The target was a cytoplasmic protein from Pseudomonadota.

Target sequence: MLRAAHRHSARHADEVKSSPLCGCFYCLEIFAPDEIAEWVDEDATALCPRCGVDAVIGEMSGYPVQNTAFLRAMHQEWF

Starting minibinder: MEEKLRKLEEIFEKIRSGSLSREERKEAYREGKKLAKEIAEELLELLEENPEAEELKEDFEEEVEYMGFTAAMKFKKFYNELKKL

A model of the two together, with the target as the first chain:
Amino acid sequence: MLRAAHRHSARHADEVKSSPLCGCFYCLEIFAPDEIAEWVDEDATALCPRCGVDAVIGEMSGYPVQNTAFLRAMHQEWF
Amino acid sequence: MEEKLRKLEEIFEKIRSGSLSREERKEAYREGKKLAKEIAEELLELLEENPEAEELKEDFEEEVEYMGFTAAMKFKKFYNELKKL
């Protein structure tokens, strides 16, 4: 589950932009996709608007990005 | 290898620091991705050379498939585990 969810943290612009909310699994913040100001990988990958790390997952992925336990578990797995 | 890993950590800290302009952060990200690719290639070669590292190699190959700059932060952990073998 956590490895599969990580797949949704890169080259995901369409998914992120269509999501009601996004979560960052580095700083554990939740925000709307319109807060994202920086994109990399030919504008395909979002950088977190709070910490700058490429650790953003959108709700459209199907993962529970508003769940702090989910974000914390992702943080422990990847950091 | 250790020098490249140190440089990668320095790039990550620059991106996090908040001291970079957007353009500077994009360039640092690009630099970090290029270095991460070099590190991944070297690590895979080292893992293939060590028959005791088969399980560690399998874990690494799964991680590198989904590589963003975030995944590259695990490369030091893989290198440290390899050195224990």
């Amino acid at each position: 589950m956590l490895r599969a969810a990580h797949r949704h943290s890169a080259r995901h612009a369409d998914e992120v932009k269509s999501s009601p909310l996004c979560g960052c699994f580095y700083c554990l913040e939740i925000f709307a996709p319109d807060e994202i100001a920086e994109w990399v990988d030919e504008d395909a990958t979002a950088l977190c608007p709070r910490c700058g790390v490429d650790a953003v997952i959108g709700e459209m992925s199907g993962y529970p990005v508003q769940n702090t336990a989910f974000l914390r578990a992702m943080h422990q797995e990847w950091f | 290898m250790e020098e490249k890993l140190r440089k990668l950590e320095e790039i990550f800290e620059k991106i996090r620091s908040g001291s970079l302009s957007r353009e500077e952060r994009k360039e640092a990200y690009r630099e970090g991705k290029k270095l991460a690719k070099e590190i991944a290639e070297e690590l895979l070669e080292l893992l293939e050379e060590n028959p005791e590292a088969e399980e560690l190699k399998e874990d690494f190959e799964e991680e590198v498939e989904y590589m963003g700059f975030t995944a590259a932060m695990k490369f030091k952990k893989f290198y440290n585990e390899l050195k224990k073998l």

All structures and binding effects described here were computed by a predictive model, not measured in a laboratory.

## Mutant 1

Thr70Pro, in helix 4 of the binder, was predicted to improve binding greatly. Threonine had hydrogen-bonded to target Asp54 and rested against Phe25 and Phe79. Proline gave up those bonds but kept both phenylalanines and added target His6 and Trp78, suggesting that this aromatic patch favored a compact nonpolar ring. The mutant became the parent sequence.

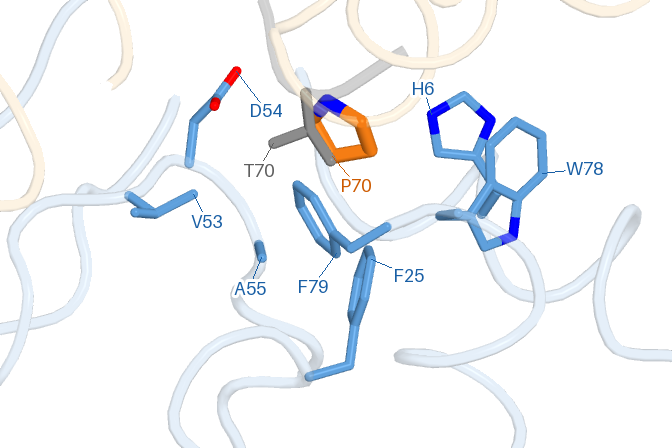
Thr70Pro, with the old side chain in gray, the new in orange, and target residues, including Phe25, Asp54, Trp78 and Phe79, in blue. These views use one predicted model apiece and draw its polar contacts as dashes; the text goes by what most predictions agree on, which may be fewer bonds.

## Mutant 2

With Phe12Met/Ala71Leu/Lys74Met, predicted affinity fell sharply, and the parent sequence was retained. Binder Phe12 had lain against target Tyr26, Val53 and Phe79, Ala71 had grazed target His6 and Trp78, and Lys74 had formed a salt bridge with target Glu77. The mutant could not be placed reliably, so the lost ring, added bulk and lost charge all remained possible causes.

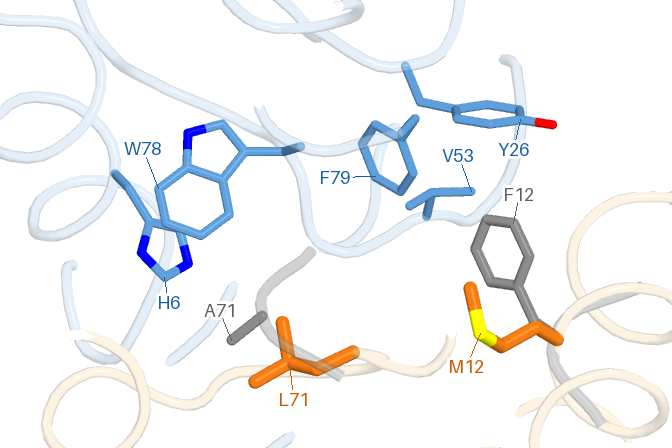
Phe12Met/Ala71Leu superimposed on the parent's pose, near target His6, Tyr26, Trp78 and Phe79.

## Mutant 3

Phe12Trp/Asp59Val/Glu63Gly was predicted to impair binding severely and was discarded. Tryptophan kept the partners of phenylalanine, but both acidic positions lost their salt bridges to target Arg3, and Gly63 no longer reached target Trp78. These losses, or the tendency of glycine to weaken a helix, may have been responsible.

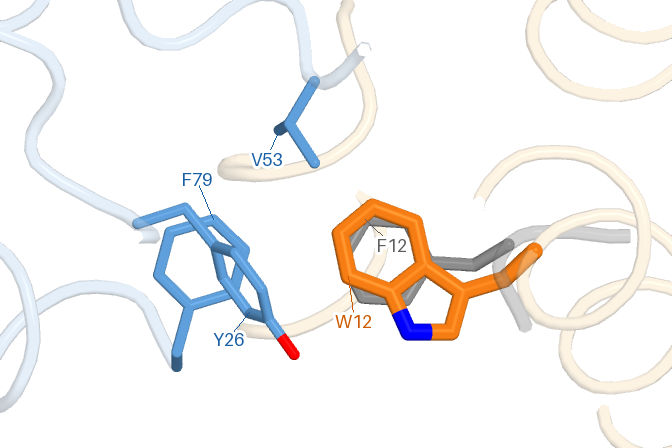
Phe12Trp beside target Tyr26, Val53 and Phe79.

## Mutant 4

Lys33Asn/Pro70Trp caused a large fall in predicted affinity and was not kept. No dependable complex emerged. Asparagine removed the charge that had paired with target Asp41, while tryptophan may have been too large for the aromatic site that proline had occupied.

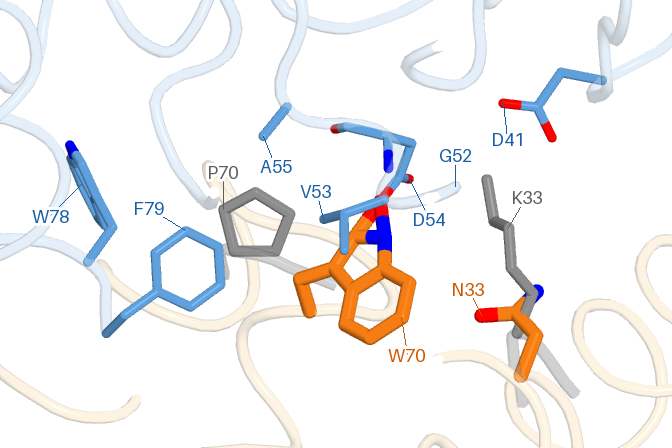
Lys33Asn/Pro70Trp with target Asp41, Asp54, Trp78 and Phe79.

## Mutant 5

Predicted affinity rose with Asp59Glu/Glu63Ser, and both mutations were carried forward. The longer Glu59 preserved the salt bridge to target Arg3 and also packed against it. Ser63 lost its predecessor's bridge to that arginine but still touched target Trp78, and it removed a negative charge near target Glu77, plausibly easing repulsion.

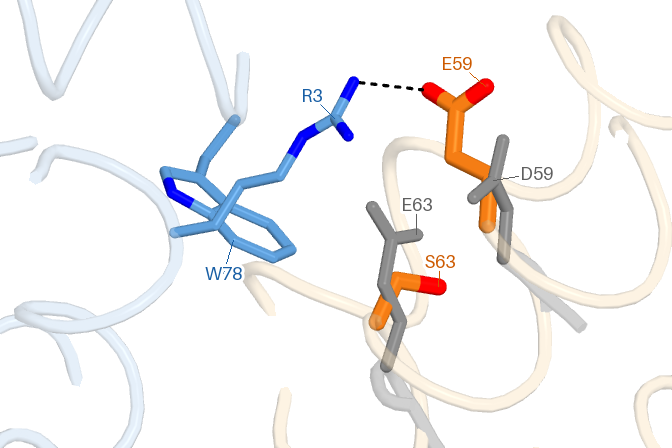
Asp59Glu/Glu63Ser near target Arg3 and Trp78.

## Mutant 6

Ile15Phe/Arg25Phe was predicted to impair binding greatly, leaving the parent sequence unchanged. Binder Ile15 had only brushed target Cys51 and Gly52, whereas Arg25 had formed a salt bridge with target Glu38. The mutant's position on the target was uncertain, but phenylalanine could not replace that bridge, and two new rings may have crowded the target loop.

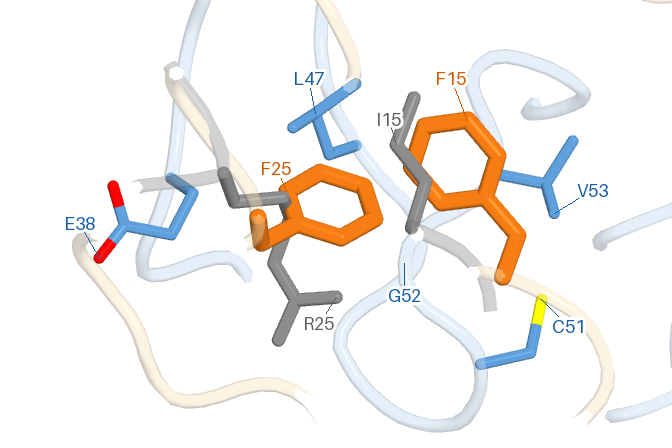
Ile15Phe/Arg25Phe with target Glu38, Leu47, Cys51 and Gly52.

## Mutant 7

Predicted affinity dropped steeply with Phe12Leu/Tyr66Asp, which was rejected. The mutations removed two rings, one from target Tyr26, Val53 and Phe79, the other from target Arg7. Aspartate might in principle have paired with that arginine, but no credible binding mode was found, and either loss could have contributed.

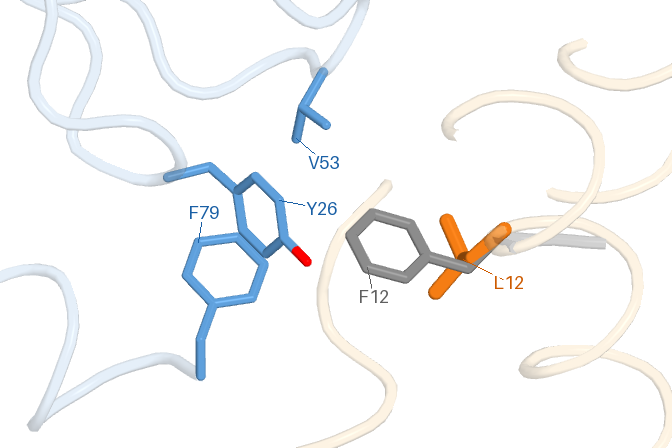
Phe12Leu overlaid on the parent's pose, beside target Tyr26, Val53 and Phe79.

## Mutant 8

Tyr29His, in helix 2, was predicted to improve binding and entered the parent sequence. Like tyrosine, histidine lay against target Val40, Leu47 and Asp54 and hydrogen-bonded to the backbone of Gly52, although the bonds to Asp54 disappeared. The smaller ring may have fitted better, but the contacts alone did not explain the gain.

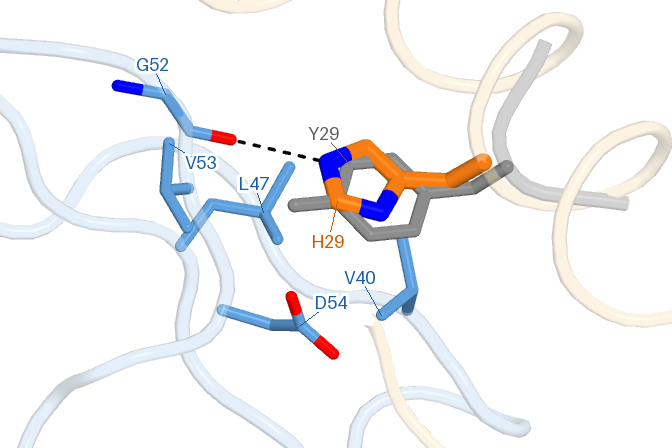
Tyr29His among target Val40, Leu47, Gly52 and Asp54.

## Mutant 9

Lys37Glu/Ser63Met/Lys84Ser raised predicted affinity, and all three mutations were adopted. Only binder position 63 touched the target consistently, and there methionine offered target Trp78 more nonpolar surface than serine had. Nearby, binder Glu62 gained a salt bridge to target Arg7, and binder Tyr66 a backbone hydrogen bond to target His6. This mutant alone could not apportion the benefit.

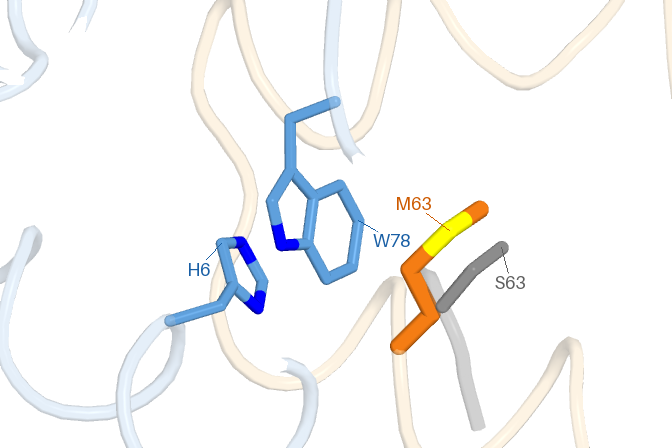
Ser63Met next to target His6 and Trp78.

## Mutant 10

Tyr66Phe/Phe69Tyr lowered predicted affinity substantially and was set aside. Phe66 kept the contacts with target His6 and Arg7, while Tyr69 kept its backbone bond to target Asp54 but ceased to pack against it. The bridge from binder Glu62 to target Arg7 also disappeared. These modest changes did not fully account for so large an effect.

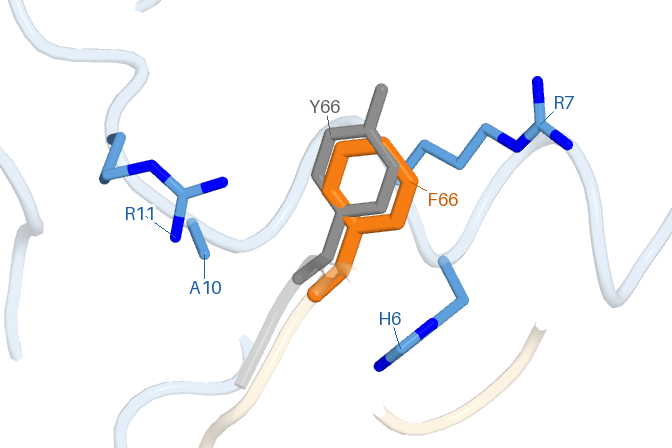
Tyr66Phe near target His6, Arg7, Ala10 and Arg11.

## Mutant 11

Leu56Met left predicted affinity essentially unchanged, and leucine was retained. Neither side chain made a lasting target contact from this position in helix 3, consistent with a neutral exchange of similar hydrophobic residues.

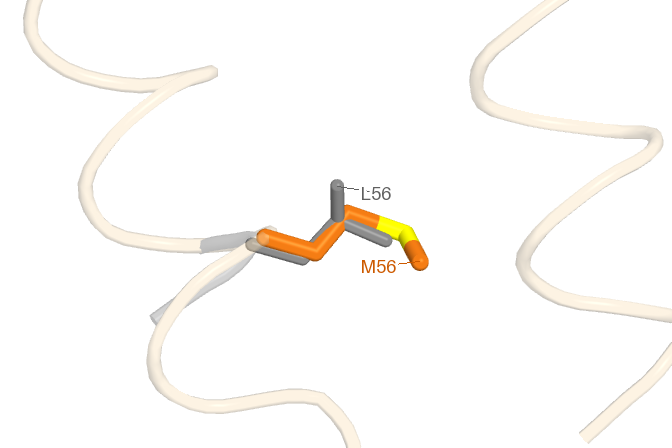
Leu56Met, with no target residue close enough to be drawn.

## Mutant 12

Ile15Gln/His29Tyr/Ala71Ser was predicted to impair binding strongly and was dropped. Gln15 gained a hydrogen bond to the backbone of target Gly52, while position 29 lost its own, left target Leu47 and bonded to target Asp41. Ser71, like alanine, made only marginal contact. Because tyrosine had reached Gly52 in an earlier parent sequence, glutamine may have displaced it here.

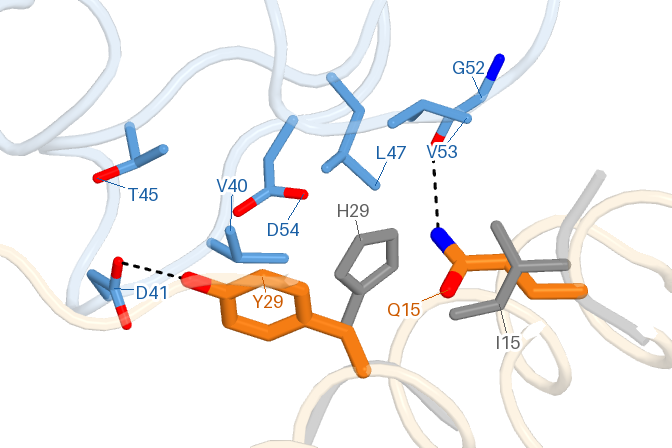
Ile15Gln/His29Tyr with target Val40, Asp41, Leu47 and Gly52.

## Mutant 13

With His29Met, predicted affinity fell far below that of the parent sequence, which was kept. The complex could no longer be modelled with confidence. Histidine and tyrosine had each offered a flat ring to target Val40 and Asp54, together with a hydrogen bond donor, and methionine probably suffered from having neither.

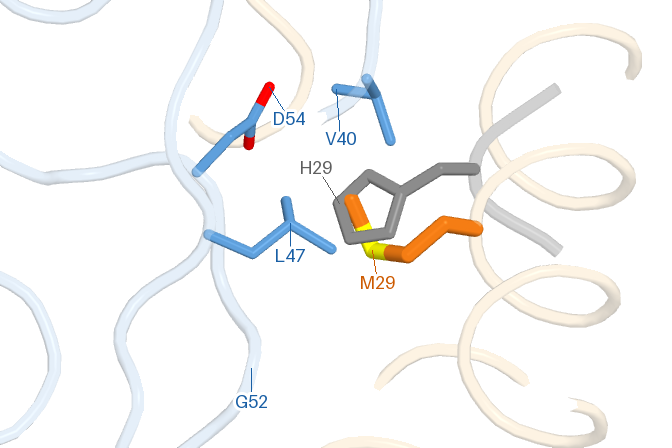
His29Met beside target Val40, Leu47, Gly52 and Asp54.

## Mutant 14

Gly68Leu, in the loop before helix 4, was predicted to impair binding severely and was not adopted. Glycine had scarcely touched target Asp54, whereas leucine packed against it and against target His6, Ser9 and Ala10. However, binder Glu62 and Tyr66 lost their bonds to target Arg7 and His6, respectively. The loop may have depended on the small size or backbone freedom of glycine.

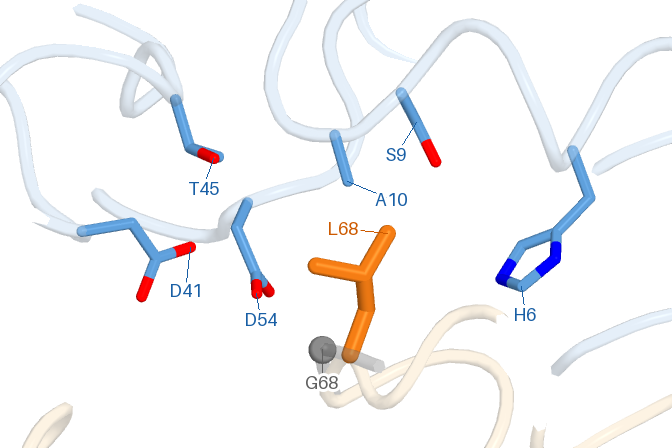
Gly68Leu near target His6, Ser9, Ala10 and Asp54.

## Mutant 15

Predicted affinity fell with Leu56Met/Met63Ser, so the parent sequence stood. Serine still contacted target Trp78, but binder Glu62 lost its bridge to target Arg7, and binder Lys74 its hydrogen bond to the backbone of target Glu77. Since Leu56Met alone had been neutral, the decline pointed to the loss of Met63.

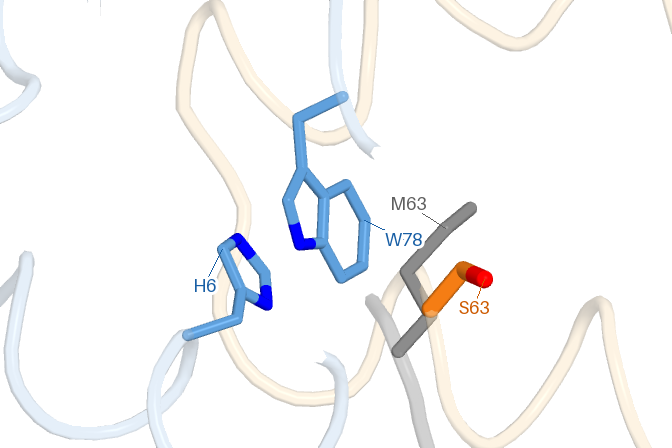
Met63Ser beside target His6 and Trp78.

## Mutant 16

Pro70Ala/Met73Lys produced a steep fall in predicted affinity and was discarded. In the parent sequence, proline had contacted target Phe25, Asp54, Ala55, Trp78 and Phe79; alanine reached only Phe79. Lys73 merely grazed that same ring, against which methionine had packed. Both mutations thinned the nonpolar cover of the aromatic patch, which probably explained their joint effect.

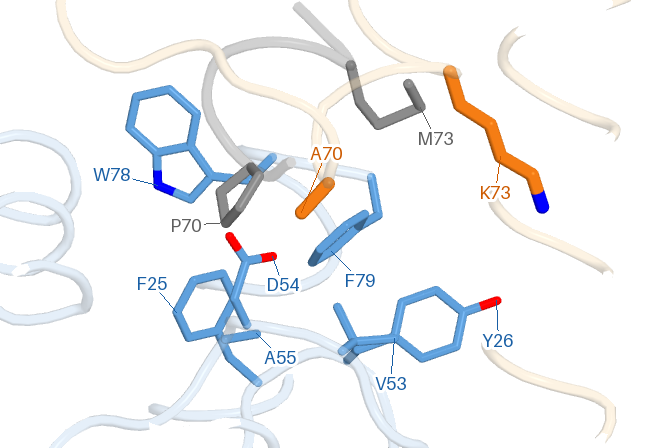
Pro70Ala/Met73Lys with target Phe25, Asp54, Ala55, Trp78 and Phe79.

## The resulting design

The best design was mutant 9, which combined Tyr29His/Lys37Glu/Asp59Glu/Glu63Met/Thr70Pro/Lys84Ser and was predicted to bind far better than the starting minibinder.

Final sequence: MEEKLRKLEEIFEKIRSGSLSREERKEAHREGKKLAEEIAEELLELLEENPEAEELKEEFEEMVEYMGFPAAMKFKKFYNELKSL

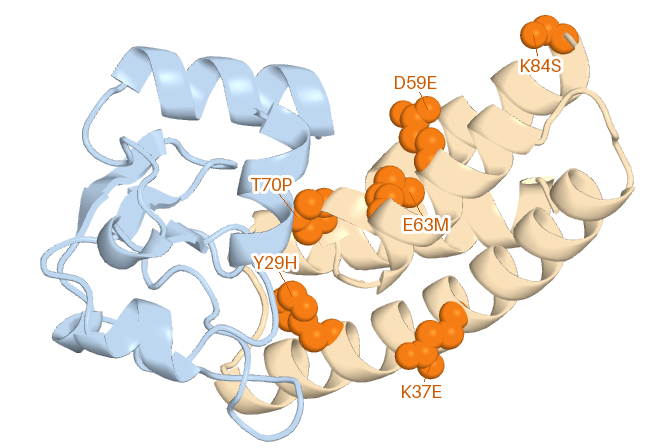
The final complex, with the target in pale blue, the binder in pale orange and side chains differing from the start as orange spheres.

The predictions favored nonpolar cover of the target's aromatic residues: binder Pro70 against target Phe25, Trp78 and Phe79, and binder Met63 against target Trp78. Binder Phe12, on target Tyr26, Val53 and Phe79, and binder Met73 extended this cover, although neither was mutated alone. Position 29 was best served by a ring able to hydrogen-bond, with histidine preferred to tyrosine, and position 68 fared better as glycine. Around this core, the favored design paired binder Arg25, Lys33 and Lys74 with target Glu38, Asp41 and Glu77, and binder Glu59 and Glu62 with target Arg3 and Arg7.

The predictions disfavored bulk at binder position 68, loss of the ring at 29, and combinations that replaced Phe12 or Pro70 or removed those paired charges. Additional contacts did not ensure higher predicted affinity when they came at the expense of existing ones.